# An antibody Fv against the sorting nexin-16 PX domain

The surface covered by this binder, on the PX domain of rat sorting nexin-16, consisted of a loop rich in prolines and aromatic residues and a neighbouring helix bearing acidic and hydrophobic side chains.

Target sequence: DRPSTPTILGYEVMEERAKFTVYKILVKKSPEESWVVFRRYTDFSRLNDKLKEMFPGFRLALPPKRWFKDNYNADFLEDRQLGLQAFLQNLVAHKDIANCLAVREFLCLDDPPG

Starting Fv: VH: QVQLQESGPGLVKPSETLSLTCTVSGFSDIGGLDHWVRQAPGKGLEWLGVISPGGGTDYNTPFTSRLTISVDTSKNQFSLKLSSVTAADTAVYYCARGGPRTFNHWGQGTLVTVSS VL: EIVLTQSPDFQSVTPKEKVTITCRASQSVQIFLHWYQQKPDQSPKLLIKHMKKLMSGIPSRFSGSGSGTDFTLTINSLEAEDAATYYCQQAYSIPATFGQGTKLEIK

Co-folded model of the target and the binder:
């Protein structure tokens, strides 16, 4: 009753008023049912903040925040993707965390896109 | 292929300013960050600071009052100035290029001795 | 700052044997732990990025593993050319810091 580890397929650098990066996350509910959600680093940060409140004494580590505001270097973004993937692995490894409302909303488990 | 080469005086008097330049040739990563790292004789590695292509810097805490890193993009060079040196600053100084805290490419290093 | 403590400081090893070097961080660095090799009179060379990613051109006898605070570099069948000092380095928080080094010599 825990979802399999979501897989980050990659990222895209987007530009509206300023540049930002979105990560493409494959969520698999079953072998035949999967979908993609797009999430920014700040979405992960918000999720982690909610988890810290809901599970006091259990902590998940995020990859480091951006150190230079205009650094969209591919090595940095790839490094961050690996750290976010590790965060997702640890997220679903704990049953109560994996099934909480905040995580279900983050992965769109009750309302898949499409 | 990126190559880095340190240059500058090998001997500096106490209380004076140590000044080194790193010349970068070959371009494999335009967005790379440039670092200075040093190694006292027989000792381990110590990160000094970093400069980004846009000129932003960050320095290791003990050096914030003494260290300046700068870049001259017209010459493909970046430099280090360390003021008020003592014998404790004797080391091999390396320049390096890589990510924010990853050192993918290193110069060959240059020994700087602080002595009267 | 994050302190990295390596073990052992020195190891004398017979060729073809397995070598294990450990690195312990004073706090979690997640996956952001790198390994460097420095041969005598040479600059350091990046071997392993992010705990376990082997850099291009590095022999497959090198591998890395770990968990947040405890990391291991393994050389599965030591070659004479592997005699060097090995450093771990954390890339998680400023300032970047290195372990004190582990010197490997061939018996």
């Amino acid at each position: 009753d825990r979802p399999s580890t979501p897989t980050i397929l990659g990222y895209e650098v987007m530009e509206e008023r300023a540049k930002f990066t979105v990560y493409k996350i494959l969520v698999k509910k079953s072998p035949e049912e999967s979908w993609v959600v797009f999430r920014r680093y700040t979405d992960f940060s918000r999720l982690n903040d909610k988890l810290k409140e809901m599970f006091p004494g259990f902590r998940l580590a995020l990859p480091p925040k951006r150190w230079f505001k205009d650094n969209y270097n591919a090595d940095f973004l790839e490094d961050r993707q690996l750290g976010l993937q590790a965060f997702l692995q640890n997220l679903v490894a704990h049953k109560d965390i994996a099934n909480c409302l905040a995580v279900r909303e983050f992965l769109c488990l009750d309302d898949p896109p499409g | 292929q990126v190559q880095l080469q340190e240059s500058g005086p090998g001997l500096v008097k106490p209380s004076e300013t140590l000044s080194l330049t790193c010349t970068v040739s070959g371009f494999s990563d335009i967005g790379g960050l440039d670092h200075w790292v040093r190694q006292a004789p027989g000792k381990g590695l110590e990160w000094l600071g970093v400069i980004s292509p846009g000129g932003g810097t960050d320095y290791n805490t003990p050096f914030t009052s003494r260290l300046t890193i700068s870049v001259d993009t017209s010459k493909n060079q970046f430099s280090l100035k360390l003021s008020s040196v003592t014998a404790a600053d004797t080391a091999v100084y390396y320049c390096a290029r890589g990510g924010p805290r990853t050192f993918n490419h290193w110069g060959q290093g240059t020994l700087v001795t602080v002595s009267s | 700052e994050i302190v990295l403590t390596q073990s052992p400081d020195f190891q004398s090893v017979t060729p073809k044997e397995k070598v294990t070097i450990t690195c312990r961080a004073s706090q979690s660095v997640q996956i952001f732990l790198h390994w460097y090799q420095q041969k005598p009179d040479q600059s350091p060379k990046l071997l392993i990025k992010h705990m376990k990613k082997l850099m291009s051109g590095i022999p497959s006898r090198f591998s890395g593993s770990g968990s947040g605070t405890d990391f291991t570099l393994t050389i599965n069948s030591l070659e004479a050319e592997d005699a060097a000092t090995y450093y771990c380095q954390q890339a998680y928080s400023i300032p970047a810091t290195f372990g004190q080094g582990t010197k490997l010599e061939i018996k």

All structures and binding outcomes here were computed, not measured. Numbering runs sequentially along each chain, with no antibody scheme, and binder residues are labelled heavy or light.

## The light chain at the proline stretch

Under light Tyr92→Phe, predicted affinity for the target went down. In CDR-L3, the tyrosine had hydrogen-bonded to the backbone of target Leu62 and rested against Pro64. Phenylalanine keeps the ring but lacks the hydroxyl, so the hydrogen bond probably mattered, although the mutant could not be placed reliably. The starting Fv remained the parent sequence, the best so far and the basis for the next design.

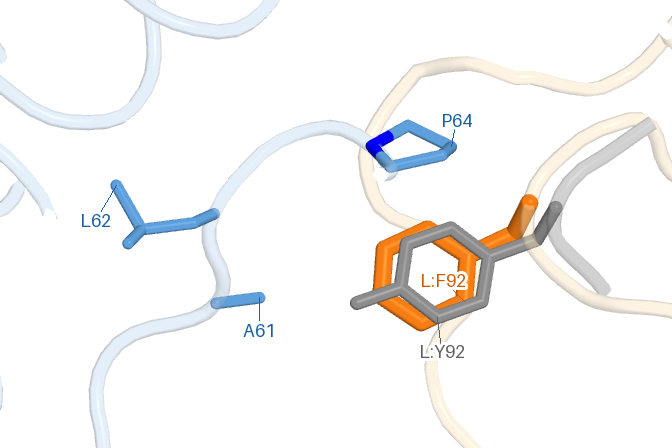
Light Tyr92→Phe, with the old side chain in gray, the new one in orange, and target Ala61, Leu62 and Pro64 in blue. Throughout, dashed lines are the polar contacts of just the one model drawn; a bond that most other predictions lack is treated as absent in the text.

The thing to know about light Gln30→Asn with light Phe32→Arg is that the pair weakened the modelled interaction. In CDR-L1, the glutamine had hydrogen-bonded to the backbones of target Ala61 and Gly83, while the phenylalanine lay across Pro63, Pro64, Asp79 and Gly83. A shorter amide might not span that gap, and arginine might suit the prolines less than a ring did. The new pose was uncertain, neither mutation could be singled out, and both were dropped.

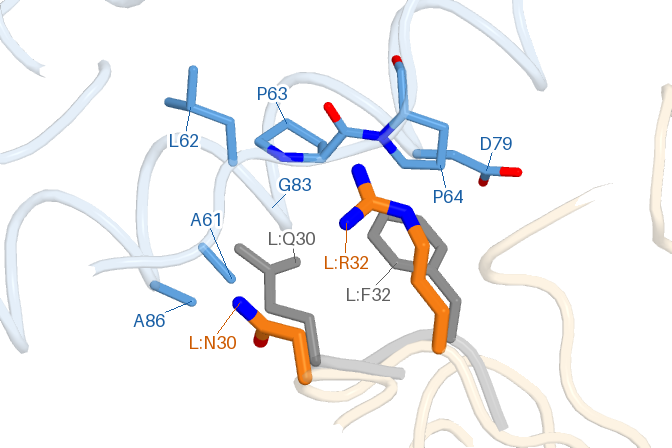
Light Gln30→Asn and Phe32→Arg, laid onto the earlier pose near target Ala61, Pro63, Pro64, Asp79 and Gly83.

## Around the aromatic loop

Heavy Gly56→Asp with heavy Pro100→Leu seemed to diminish predicted affinity. The CDR-H2 glycine had only grazed target Phe68, and the CDR-H3 proline had sat against Trp67. Glycine and proline both shape loops, so either replacement could have altered the backbone, but no dependable pose emerged to show this. The parent sequence was retained.

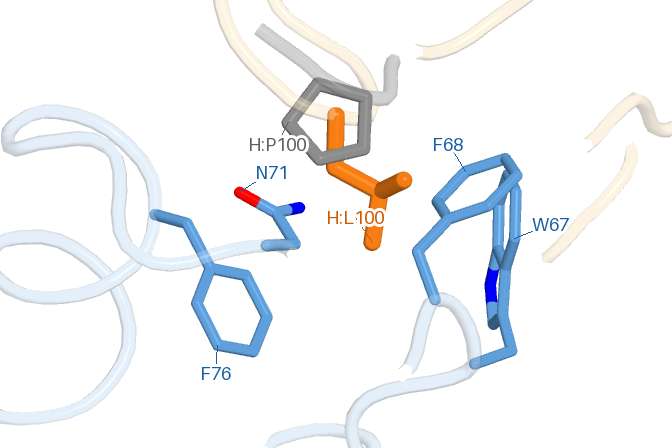
Heavy Pro100→Leu beside target Trp67, Phe68, Asn71 and Phe76.

For the design combining heavy Gly31→Tyr and light Gln30→Thr, the computed strength of binding shrank. The backbone of the CDR-H1 glycine had hydrogen-bonded to target Asn73. A bulky ring may have disturbed that approach, or threonine may have been too short to replace the glutamine's bonds to target Ala61 and Gly83. The model was too uncertain to decide, and neither mutation was kept.

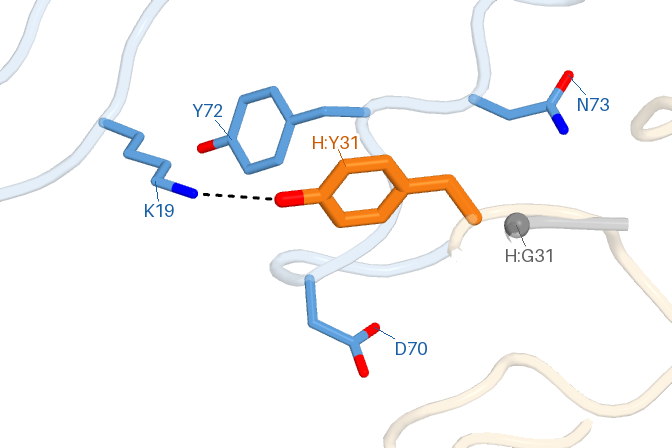
Heavy Gly31→Tyr with target Lys19, Asp70, Tyr72 and Asn73.

Under heavy Ser52→Glu, expected affinity fell. The small CDR-H2 serine had touched target Phe68. Glutamate plausibly fitted badly beside that ring and the acidic Asp70, though its placement was unresolved. Serine stayed.

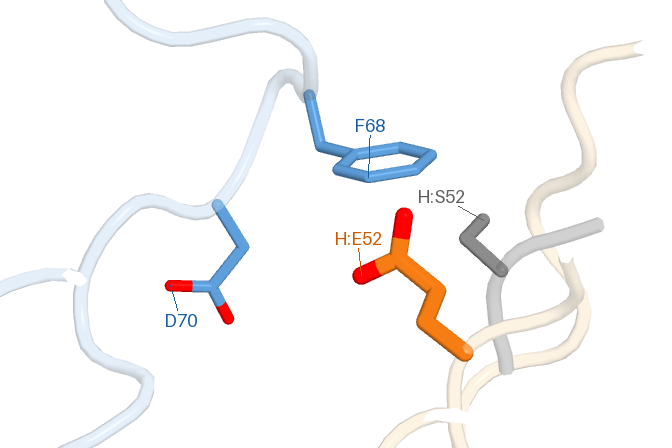
Heavy Ser52→Glu near target Phe68 and Asp70.

The main point about heavy Leu33→Lys is that it strengthened the predicted interaction. The CDR-H1 leucine had packed against target Phe68, which the lysine only brushed. Light Gln30 gained contact with target Pro63, but heavy Ser52 left target Phe68 and light Lys49 lost its salt bridge to target Asp79. These contacts did not readily explain the gain. This design became the parent sequence.

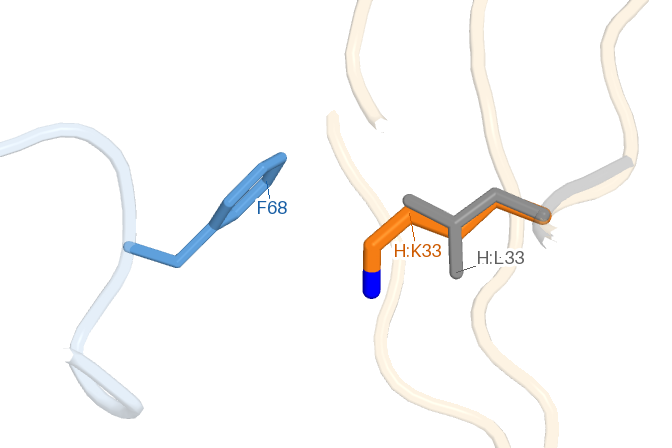
Heavy Leu33→Lys at target Phe68, with the old binder laid onto the new pose.

Heavy Gly56→Glu with heavy Pro100→Arg seemed to leave modelled affinity about intact. Where glycine had made no lasting contact, glutamate reached target Phe68 and Lys69 and hydrogen-bonded to the latter's backbone. Arginine lay against target Trp67 and Phe68, as proline had. The parent sequence did not change.

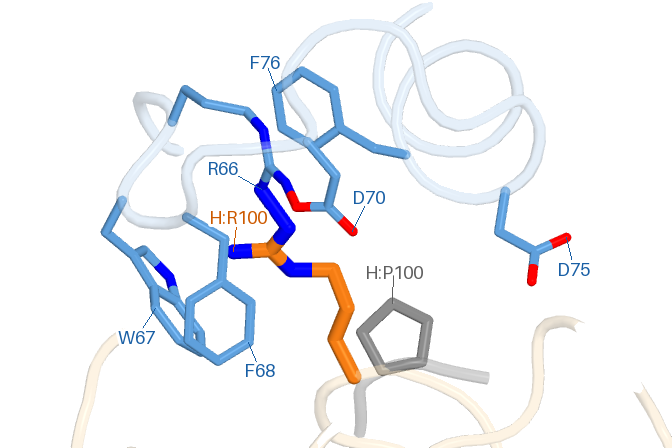
Heavy Pro100→Arg among target Arg66, Trp67, Phe68, Asp75 and Phe76.

For heavy Pro100→Arg alone, the predicted strength of binding declined. Arginine kept the contacts with target Trp67 and Phe68, added Phe76, and hydrogen-bonded through its backbone to Asp75, so the cost may have lain in losing proline's rigidity. The comparison suggested that heavy Glu56 had offset this cost in the previous design. Proline was retained.

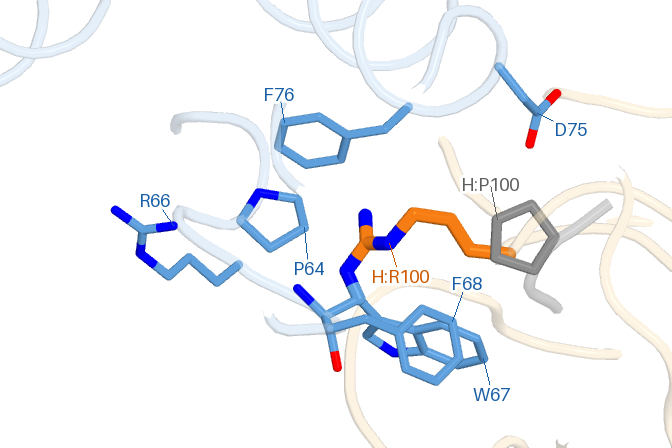
Heavy Pro100→Arg with target Pro64, Trp67, Phe68, Asp75 and Phe76.

## Across the loop and helix

Under heavy Gly99→Lys with light Ala91→Ser, computed affinity went up. In CDR-H3, lysine settled against target Asp75, which glycine had scarcely reached. In CDR-L3, serine skimmed target Trp67 just as alanine had. A positive side chain by the acidic helix was a plausible cause, but no salt bridge was seen and the mutations were never separated. Both entered the parent sequence.

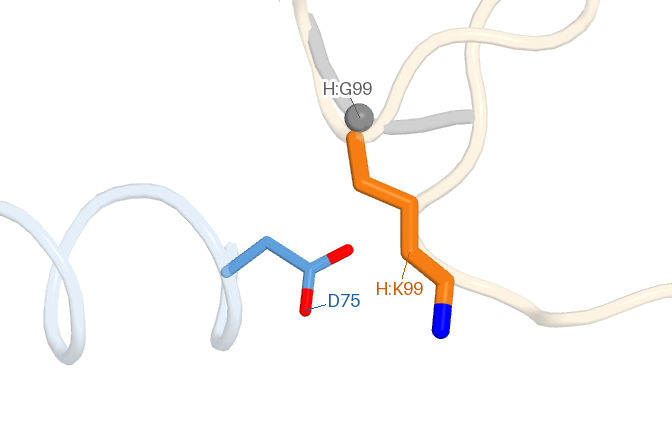
Heavy Gly99→Lys beside target Asp75.

The thing to know about light Tyr92→Ile is that it greatly weakened the predicted interaction. Isoleucine still met target Pro64 but lost the tyrosine's contact with Pro63 and its hydrogen bond to the Leu62 backbone. Light Gln30 also came away from target Leu62 and Pro63, and heavy Pro100 from target Phe68. Together with the phenylalanine result, this suggested that the site favored a hydroxyl held out on a long, flat ring. Tyrosine stayed.

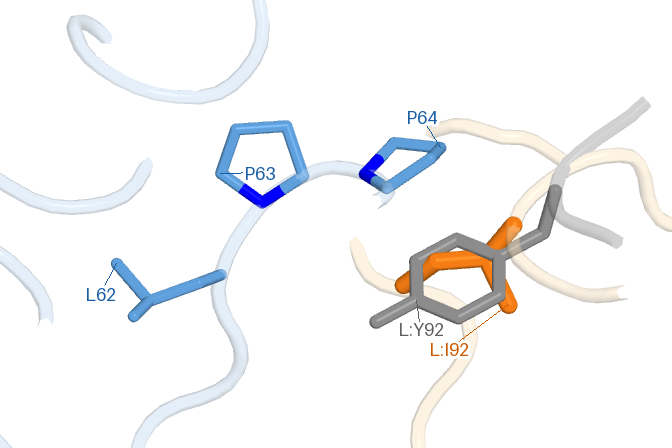
Light Tyr92→Ile at target Leu62, Pro63 and Pro64.

Heavy Asp58→Lys seemed to enhance predicted affinity. The CDR-H2 aspartate had hardly met target Phe68, whereas lysine lay against it, perhaps because a long, positive side chain suits an aromatic ring better than a carboxylate does. Heavy Ser52 regained target Phe68, heavy Arg101 hydrogen-bonded to the backbone of target Lys65, and light His50 packed against target Asp79. In exchange, heavy Pro100 and Arg101 left target Phe68, and heavy Lys33 lost a salt bridge it had by then formed with target Asp70. The mutation joined the parent sequence.

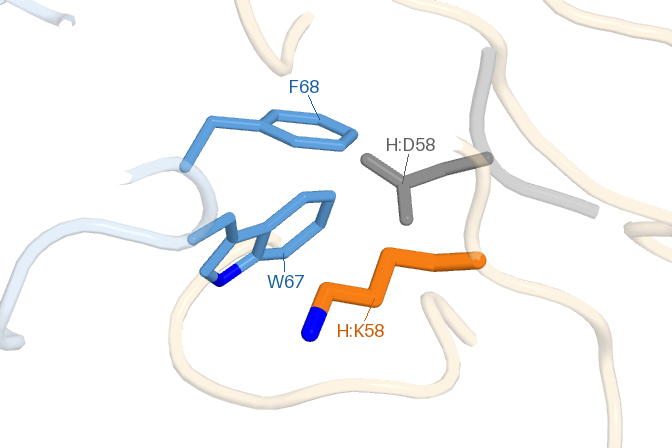
Heavy Asp58→Lys with target Trp67 and Phe68.

For the light Gln30→Leu design, the expected strength of binding persisted. Leucine gave up the hydrogen bonds to the backbones of target Ala61 and Gly83, but kept the glutamine's packing and extended it to Leu62 and Ala86. The salt bridge from heavy Lys33 to target Asp70 returned, and heavy Arg101 reached target Pro64. Nonpolar contact may thus have compensated for the lost bonds. The mutation was not carried forward.

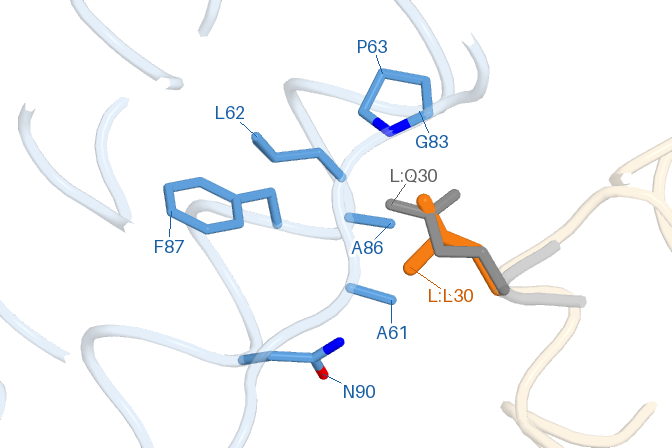
Light Gln30→Leu among target Ala61, Leu62, Pro63, Gly83 and Ala86.

## The acidic helix face and the rim of the site

Under heavy Pro100→Arg, now made in the updated parent sequence, predicted affinity went down. Here proline had rested on target Asp75 and Phe76. Arginine formed salt bridges with target Asp75 and Glu78, hydrogen-bonded through its backbone to Asp75, and lay along Glu78 and Asp79. Heavy Asp29 also escaped the like charge of target Asp75. However, the Phe76 contact disappeared, as did the bond from heavy Gly31 to target Asn73 and the packing of light His50 on target Asp79. The new charge pairs apparently did not repay this disruption, and the mutation was dropped.

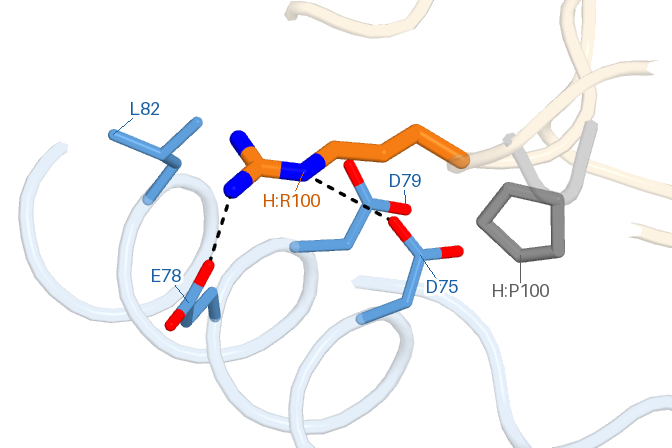
Heavy Pro100→Arg near target Asp75, Glu78, Asp79 and Leu82, with the old binder laid onto the new pose.

The main point about light Ile94→Leu is that it left the modelled interaction essentially alone. Both CDR-L3 side chains leaned on target Trp67, and heavy Arg101 gained contact with target Pro64. The tryptophan seemed indifferent to where this hydrophobic side chain branched. Isoleucine was retained.

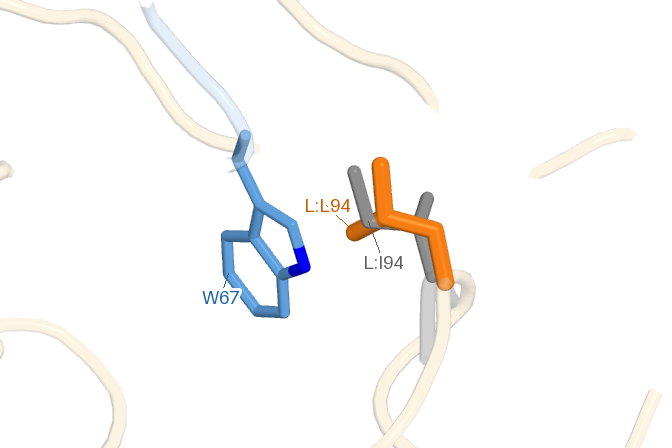
Light Ile94→Leu beside target Trp67.

Heavy Pro53→Lys with heavy Pro100→Arg seemed to diminish computed affinity. Neither residue at heavy position 53, in CDR-H2, engaged the target consistently. Arginine again traded target Phe76 for Glu78 and Asp79, with a salt bridge to Glu78, while heavy Gly31 lost its hydrogen bond and light His50 its packing on target Asp79. The pair was set aside.

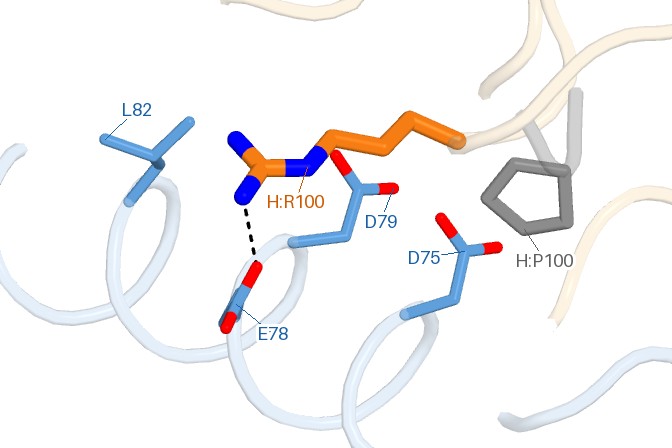
Heavy Pro100→Arg with target Asp75, Glu78, Asp79 and Leu82, the old binder superimposed on the new pose.

For heavy Pro53→Lys alone, the predicted strength of binding held about steady. Lysine, like proline, found no stable partner, although heavy Lys33 regained its salt bridge to target Asp70. This pointed to the arginine as the liability in the preceding pair. The parent sequence stood.

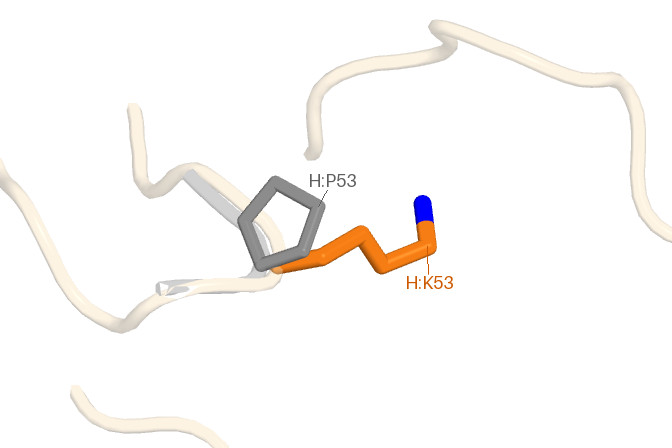
Heavy Pro53→Lys, with no target residue close enough to be drawn.

## The whole interface

The best design carried heavy Leu33→Lys, Asp58→Lys and Gly99→Lys with light Ala91→Ser. It was predicted to bind far better than the starting Fv, with a confidently modelled interface.

Final Fv: VH: QVQLQESGPGLVKPSETLSLTCTVSGFSDIGGKDHWVRQAPGKGLEWLGVISPGGGTKYNTPFTSRLTISVDTSKNQFSLKLSSVTAADTAVYYCARGKPRTFNHWGQGTLVTVSS VL: EIVLTQSPDFQSVTPKEKVTITCRASQSVQIFLHWYQQKPDQSPKLLIKHMKKLMSGIPSRFSGSGSGTDFTLTINSLEAEDAATYYCQQSYSIPATFGQGTKLEIK

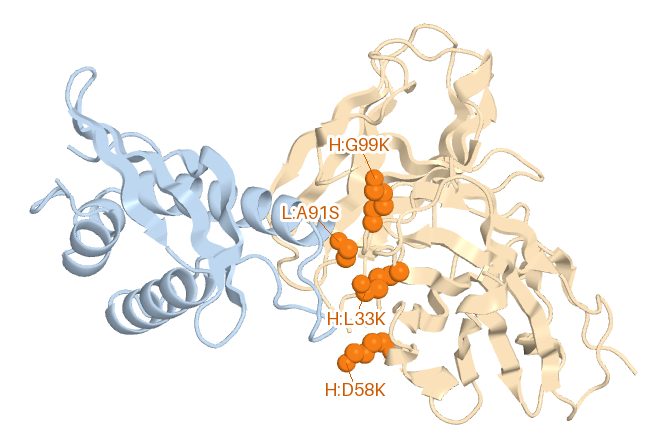
The final complex, with the target in pale blue, the binder in pale orange, and side chains that differ from the start as orange spheres.

Along target Ala61 to Pro64 and the adjacent helix, the predictions favored aromatic packing and hydrogen bonds to exposed backbone. Light Tyr92 was the clearest case, since neither phenylalanine nor isoleucine could stand in for it. Light Ile31, Phe32 and His50 completed this patch but were never tested singly. Light position 30 accepted glutamine or leucine, while shorter residues appeared only in pairs that fared worse.

Around target Trp67, Phe68 and Asp75, the predictions favored lysine at heavy 33 and 58, and probably at heavy 99, along with serine at heavy 52 and proline at heavy 100. Either isoleucine or leucine served at light 94. Positive charge appeared to help only in particular places, and it added nothing at heavy 53. The models argued against glutamate at heavy 52 and against arginine at heavy 100, even when that arginine made salt bridges to the acidic helix.